Mutating an antibody Fv against a MoaD/ThiS family protein

The target, a MoaD/ThiS family protein from Bacillota: MQVKIKVYPPPFIKADALDQDNFIEIDEGGTLRQIYQKLKIPLFLSPFIYSTVNYKKTNLDTSLKKGDIVSFISFMSGG

The starting Fv, with heavy and light chains each numbered sequentially: VH: EVQLQESGPGLVKPSETLSLTCTVSGDSVTRNAWNWIRQPPGRALEWMGYISSSGDTLYSLSLRSRITISRDTSKNQYSLRLSSVTAADTAMYYCALMTSRRLAFAYWGQGTTVTVSS VL: DIVLTQSPSSLSASVGDRVTITCRASESLTEILRLFNHWFQQKPGKAPKLLIYLVSKLDSGVPSRFSGSGSGTDFTLTISSLQPEDFATYYCQQGSDDSLTFGQGTKLEIK

Folding the sequences together gives this model.
């Protein structure tokens, strides 16, 4: 079962996986890690990328649900 | 200045768990990405995995089923556990820091040798 | 995972020579991934030392005779005038989507 997630991608990524309204479909129970993978954002960079779910900094294994908003804000130091 | 120092047993029996600790000074384990890299005798460097500022981990595919990296923020340390070891896990083990300014392994510990033998 | 192949695996050269070591990724790299290529020097019994990061940037304290470049899947480390202290093994390292990979190394010996 697929759910739609709104994504604001990082500017350095060609976001071919998003539709014209910035939505992507993932399996129910999918995680922020899967968003990285679908957008082809290198996972090894995740310590240096500020990413949020519903405006809160979260872990890669955070489960996403219908209507969640994922934002990638910038390259940032790991602190 | 950042300093990293590996510690732990130098000898581990086959099938047991290899356990190492990296003690960090001059920076906090809650920042950047904290890595384990190993080098078997006479062979190339092998990245094993890291723990990030958020506590997320990333592990190499070949080791993912056997490796755990964790941290202790109160002691400013991070650790490696590698289960079910064999002679192939005999190596020099390094802790290493990937920083945001370089996005590369800019700081390394001196390394510690671990031998897997009966 | 990406395999990095360095060429040559070993070489002998004289003080003053220009030395070029190459590193090839086994798969194509996206524009962003290509930037995450680095070079390390390792002397016997010592931890590796970062030389070049992000393809072409010299780390602090690295002599200017070292330079790095890259195009597509091919990266190079050049030593413009070899010095006795440059006897070492050199590793390239590349980031990929979920992995950080080292080349097999190039052992540089002084004739």
């Amino acid at each position: 079962m697929q759910v739609k997630i709104k994504v604001y991608p990082p500017p350095f990524i060609k976001a071919d996986a998003l539709d014209q309204d910035n939505f992507i479909e993932i399996d129910e129970g999918g995680t922020l890690r899967q968003i990285y993978q679908k957008l082809k954002i290198p996972l090894f960079l995740s310590p240096f990328i500020y990413s949020t779910v519903n405006y809160k900094k979260t872990n890669l294994d955070t489960s996403l649900k219908k209507g969640d908003i994922v934002s990638f804000i910038s390259f940032m130091s790991g602190g | 200045e950042v300093q990293l120092q590996e510690s732990g047993p130098g000898l581990v029996k086959p099938s047991e768990t290899l356990s190492l600790t990296c003690t960090v000074s001059g920076d906090s384990v809650t920042r950047n990405a904290w890595n384990w890299i190993r080098q078997p005798p006479g062979r190339a460097l092998e990245w094993m995995g890291y723990i990030s500022s958020s506590g997320d981990t990333l592990y190499s595919l070949s080791l993912r089923s056997r490796i755990t990296i964790s941290r202790d923020t109160s002691k400013n340390q991070y650790s490696l556990r590698l289960s079910s070891v064999t002679a192939a896990d005999t190596a020099m083990y390094y802790c290493a820091l990937m920083t945001s300014r370089r996005l590369a392994f800019a700081y390394w510990g001196q390394g510690t040798t671990v031998t897997v033998s009966s | 995972d990406i395999v990095l192949t360095q060429s040559p695996s070993s070489l002998s050269a004289s003080v003053g020579d220009r030395v070029t070591i190459t590193c090839r990724a086994s798969e194509s790299l996206t524009e962003i991934l290509r930037l995450f290529n680095h070079w390390f020097q390792q002397k016997p019994g010592k931890a590796p030392k970062l030389l070049i990061y992000l393809v072409s940037k010299l780390d602090s304290g690295v002599p200017s005779r070292f330079s790095g470049s890259g195009s597509g899947t091919d990266f190079t480390l050049t030593i413009s005038s070899l010095q006795p202290e440059d006897f070492a093994t050199y590793y390239c390292q590349q980031g990929s989507d979920d992995s950080l990979t080292f080349g097999q190394g190039t052992k540089l010996e002084i004739k």

All structures and binding changes here are computed predictions, not laboratory measurements.

1. Heavy S54, in CDR-H2, only grazes target N59. Describe the change in predicted affinity resulting from heavy S54D.

Result: Predicted affinity holds steady, so the starting design remains the current lead. The aspartate forms a salt bridge with target K57, whose benefit may be offset by the cost of drawing the charges out of water.

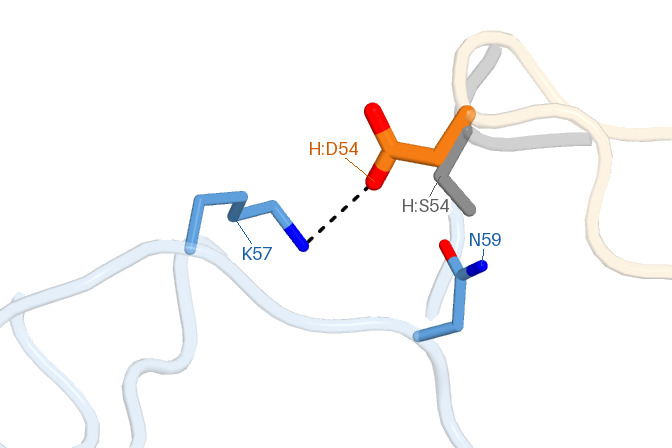
Heavy S54D, with the old side chain in gray, the new one in orange, and target K57 and N59 in blue. The close-ups each come from a single predicted structure, whose polar contacts are dashed; the description keeps to bonds found in a majority of the models.

2. Heavy S100, in CDR-H3, rests against target F48 and S77. Is predicted binding diminished in the heavy S100W variant?

Result: No, it is about the same, and the mutation is not kept. Tryptophan meets target F48, G78 and G79, but the terminal glycines probably offer a large ring little to grip.

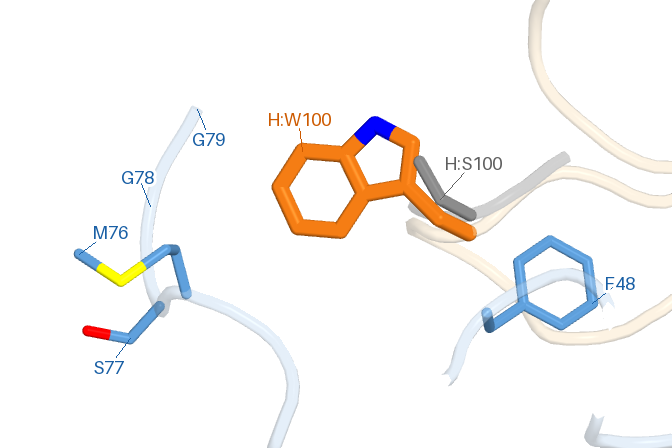
Heavy S100W beside target F48 and M76 through G79.

3. Light D97, in CDR-L3, makes backbone-to-backbone hydrogen bonds with target L43 and F44. Say what light D97Y does to the modelled interaction.

Result: It tightens the modelled interaction, and this variant becomes the current lead. Tyrosine keeps the backbone bond to target L43 and lies against target K40, whose long aliphatic stem plausibly suits a ring. Elsewhere, heavy T57 gains a backbone hydrogen bond to target R33, while light D98 eases away from target L43.

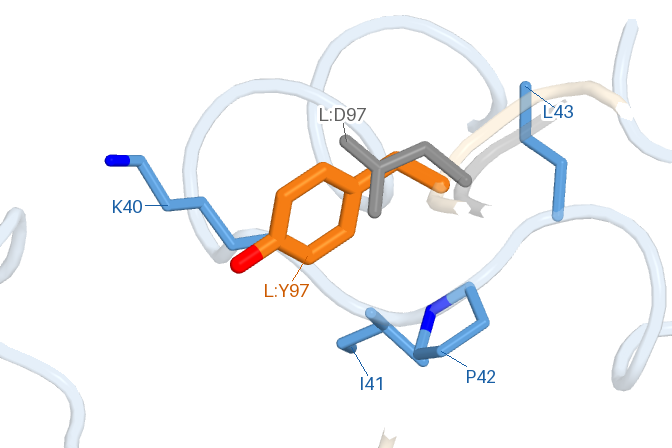
Light D97Y with target K40, I41, P42 and L43.

4. Heavy S53, in CDR-H2, hydrogen-bonds to the backbone of target P47. Should heavy S53Y be a priority when choosing binders to make?

Result: Not particularly; predicted binding is essentially unchanged, and serine stays. Tyrosine contacts target P47, K57 and M76 and hydrogen-bonds to that lysine, while heavy S100 meets target S77. These gains may merely repay the lost backbone bond.

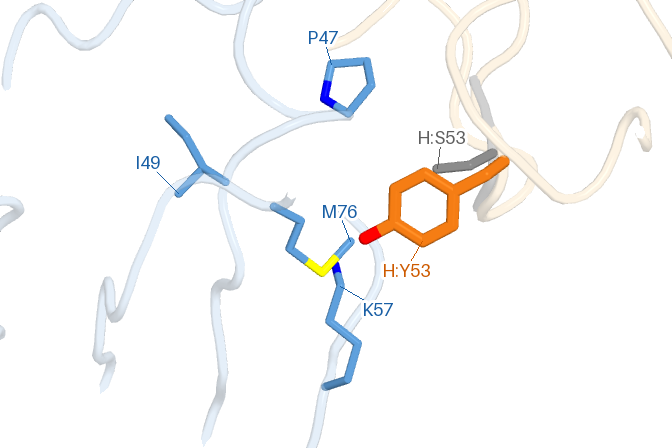
Heavy S53Y among target P47, I49, K57 and M76.

5. In the current lead, heavy S54 still just brushes target N59. Does heavy S54D improve complementarity now that light Y97 is present?

Result: No, predicted binding is about the same, and the mutation is left out. The salt bridge to target K57 forms again, with no more benefit than in step 1.

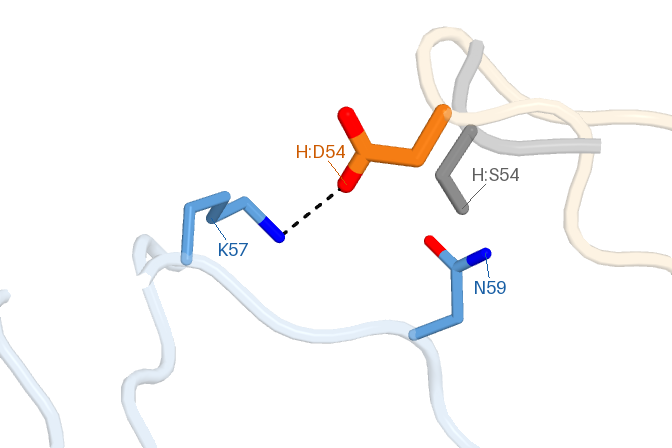
Heavy S54D near target K57 and N59.

6. Light F36, in CDR-L1, sits against target F44 and L45, both in a helix. How does predicted affinity change with light F36L?

Result: Predicted affinity falls, so phenylalanine stays. Leucine touches target P42, F44 and L45. Light L33 loses target F44, although other contacts appear, including a hydrogen bond from heavy Y50 to target S46. A flat aromatic ring probably fits this patch better than a branched chain.

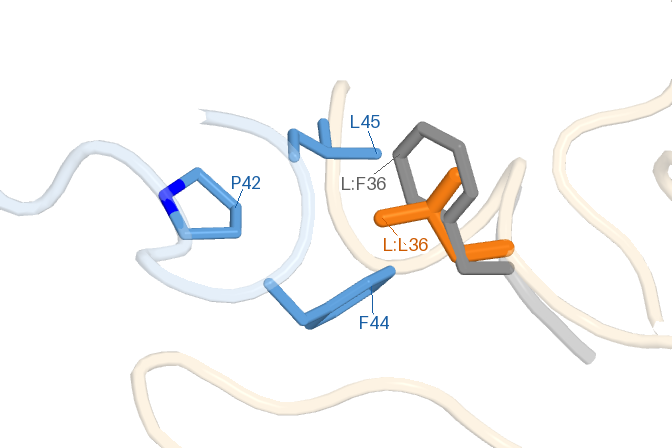
Light F36L with target P42, F44 and L45.

7. Light F36I puts isoleucine in place of the same ring against target F44 and L45. Is predicted binding diminished?

Result: Yes, it is diminished, and the current lead stands. Isoleucine holds target F44 but not L45, and the bond from heavy T57 to target R33 disappears. New contacts elsewhere with target F75 and P42 do not compensate. Together, steps 6 and 7 suggest that hydrophobicity alone cannot replace the ring.

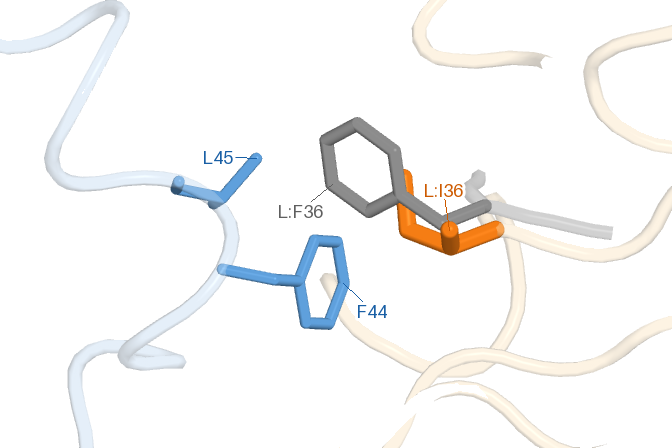
Light F36I facing target F44 and L45.

8. Light G95, in CDR-L3, makes only glancing contact with target F44. Say what light G95Y does to the modelled interaction.

Result: It loosens the modelled interaction, and glycine is retained. Tyrosine does settle against target F44, so the contacts do not explain the loss. The loop may need glycine's small size or backbone freedom.

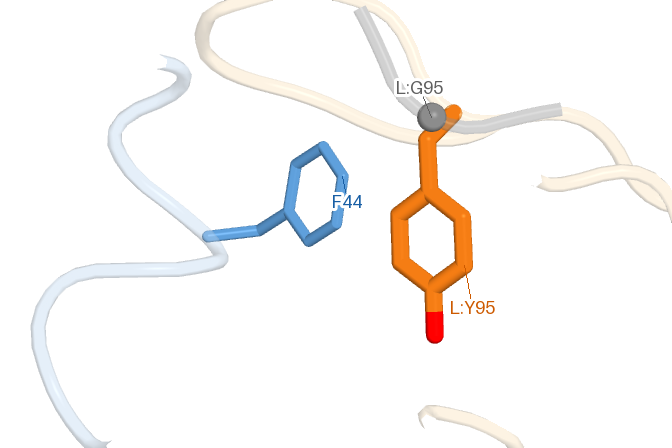
Light G95Y next to target F44.

9. Heavy Y50, in CDR-H2, hydrogen-bonds to the backbone of target L43 and leans on target F44 and P47. Does heavy Y50V deserve priority?

Result: No; predicted binding falls, and the mutation is dropped. Valine scarcely reaches target P47. Heavy A33 gains target F48, but contacts with target L60, R33 and F12 are lost elsewhere. A short, branched, nonpolar side chain may support the surrounding interface poorly.

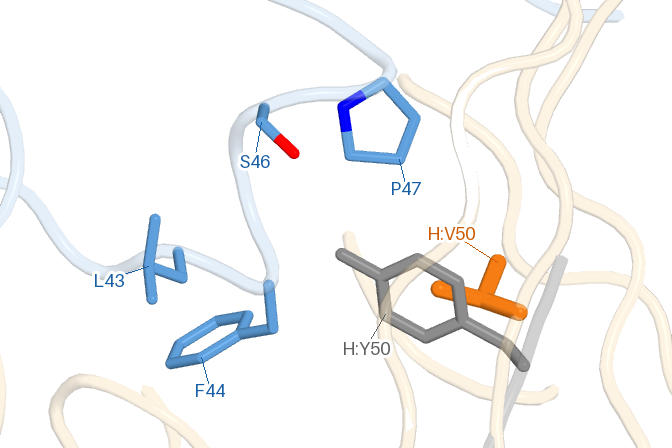
Heavy Y50V with target L43, F44, S46 and P47.

10. In CDR-H2, heavy D56 contacts target N59 and L60 and hydrogen-bonds to the latter's backbone, while heavy L58 touches target L43 and F44. Do heavy D56E and L58I together improve complementarity?

Result: No, predicted binding is much the same, and neither is kept. Glutamate reproduces the aspartate's contacts, and isoleucine keeps target L43 while trading F44 for L60. Heavy T57 loses its bond to target R33, and light L33 loses target F44. The pair seems tolerated because it conserves the chemistry, though the separate effects are unknown.

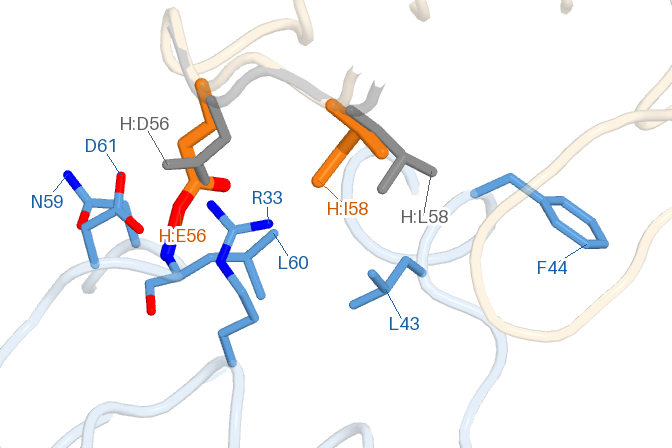
Heavy D56E and L58I with target R33, L43, F44, N59 and L60.

11. In CDR-L3, light S96 skims target P42 and F44, and light D98 skims target L43. Describe the change in predicted affinity from light S96E plus D98S.

Result: Predicted affinity rises, and both mutations join the current lead. Their contacts stay faint: glutamate with target P42 and F44, serine with target Q37 and L43. Light I32 gains target P42, while heavy L58 and light L33 lose target F44. These contacts do not explain the gain, and neither mutation can be credited alone.

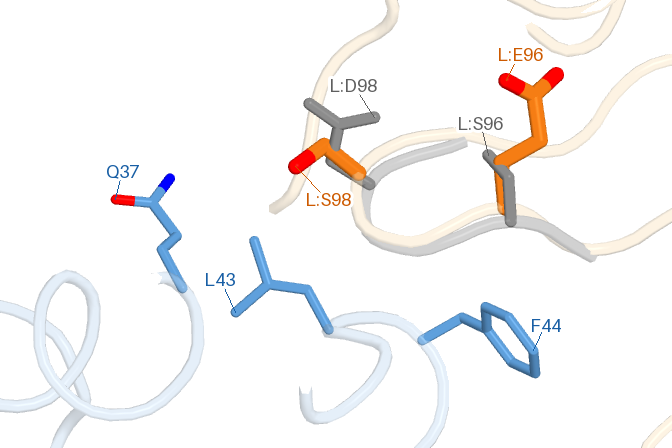
Light S96E and D98S near target Q37, L43 and F44.

12. Heavy S100 now touches target F48 and hydrogen-bonds to the backbone of target G78. Is predicted binding diminished by heavy S100N?

Result: No, it is about level, and serine stays. Asparagine keeps target F48 without the hydrogen bond. Taken with step 2, this suggests a tolerant position.

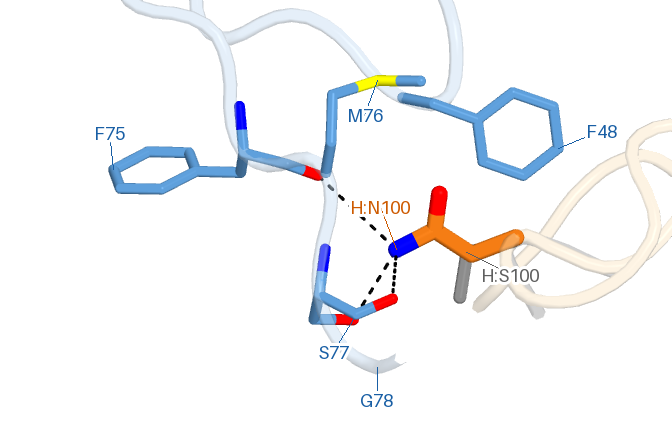
Heavy S100N beside target F48 and F75 through G78.

13. Light Y97 lies against target K40 and P42, its backbone bonded to that of target L43. Say what light Y97W does to the modelled interaction.

Result: It loosens the modelled interaction, so tyrosine remains. Tryptophan keeps those contacts and adds target Q37 and I41, while heavy L58 and light L33 regain target F44. Heavy T57 loses its bond to target R33, but step 10 tolerates that loss. The contacts give no clear explanation; perhaps the larger ring strains the fit.

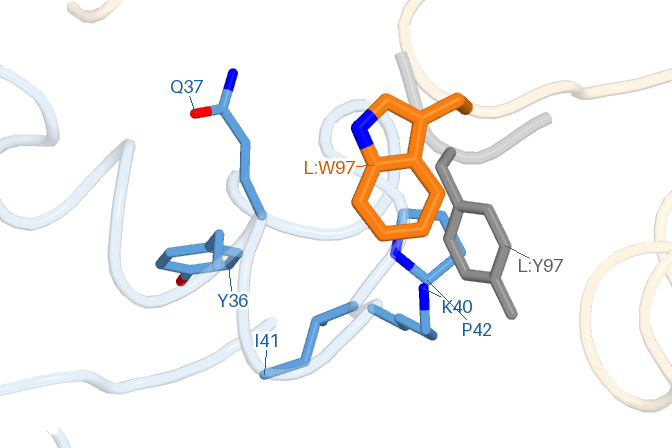
Light Y97W among target Y36, Q37, K40, I41 and P42.

14. Heavy Y50 still contacts target F44 and P47 and bonds to the backbone of target L43. Should heavy Y50Q be prioritized?

Result: Yes; predicted binding rises, and the mutation enters the current lead. Glutamine only brushes those target residues, but heavy A33 gains target F48, and heavy L58 and M98 gain target F44. Removing the ring may let neighbors close in. Since valine lowers predicted binding in an earlier lead, glutamine's length, flexibility or polarity probably matters too.

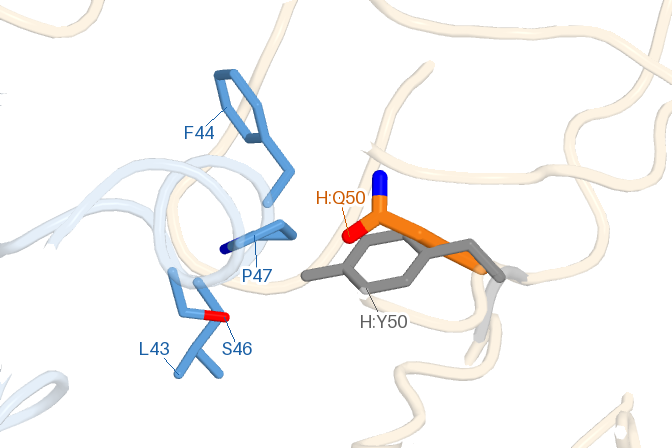
Heavy Y50Q with target L43, F44, S46 and P47.

15. Heavy L103, in CDR-H3, nestles against target L45, F48 and F75. Does heavy L103D improve complementarity?

Result: No, predicted binding worsens greatly, and leucine stays. Aspartate makes only marginal contact with target L45, F48, M76 and S77. The Fv shifts on the target, and heavy A33, D56 and T57 lose contacts with target F48, N59 and R33, respectively. The likely cause is a charge placed against a hydrophobic patch.

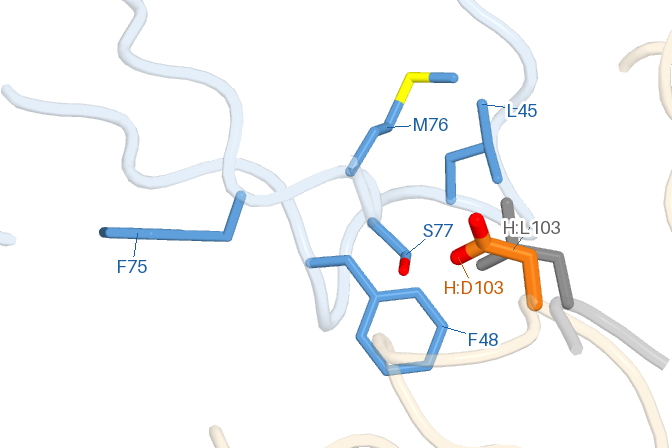
Heavy L103D with target L45, F48, F75, M76 and S77.

The best design overall comes from step 14 and carries heavy Y50Q with light S96E, D97Y and D98S. It is predicted to bind far better than the start, and its interface is modelled with confidence.

Its sequence: VH: EVQLQESGPGLVKPSETLSLTCTVSGDSVTRNAWNWIRQPPGRALEWMGQISSSGDTLYSLSLRSRITISRDTSKNQYSLRLSSVTAADTAMYYCALMTSRRLAFAYWGQGTTVTVSS VL: DIVLTQSPSSLSASVGDRVTITCRASESLTEILRLFNHWFQQKPGKAPKLLIYLVSKLDSGVPSRFSGSGSGTDFTLTISSLQPEDFATYYCQQGEYSSLTFGQGTKLEIK

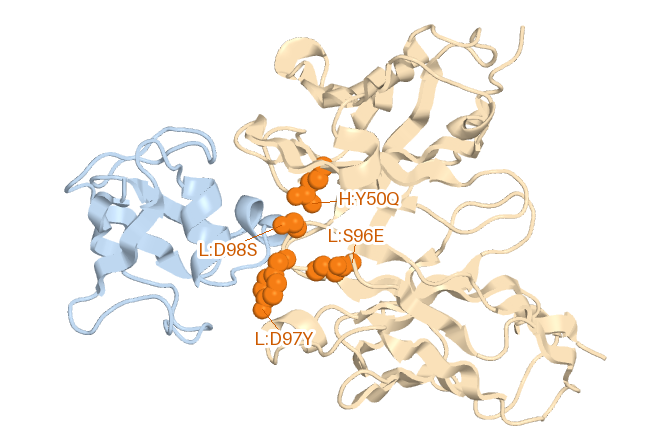
The final complex, with the target in pale blue, the binder in pale orange and the mutated side chains as orange spheres.

The predictions favor hydrophobic cover for the target's helical L43, F44, L45, P47 and F48. The clearest preferences are leucine at heavy 103 and an aromatic ring at light 36, with heavy A33, L58 and M98 and light L100 adding nonpolar contact. Around this core, they favor tyrosine at light 97 against target K40 and P42, glutamine at heavy 50, and light E96 and S98 as a pair. Heavy D56 and T57 supply hydrogen bonds to target L60 and R33.

The predictions disfavor aspartate at heavy 103, leucine or isoleucine at light 36, valine at heavy 50, and extra bulk as tyrosine at light 95 or tryptophan at light 97. The mutations tried at heavy 53, 54 and 100 bring no predicted gain, even when they add contacts or a salt bridge.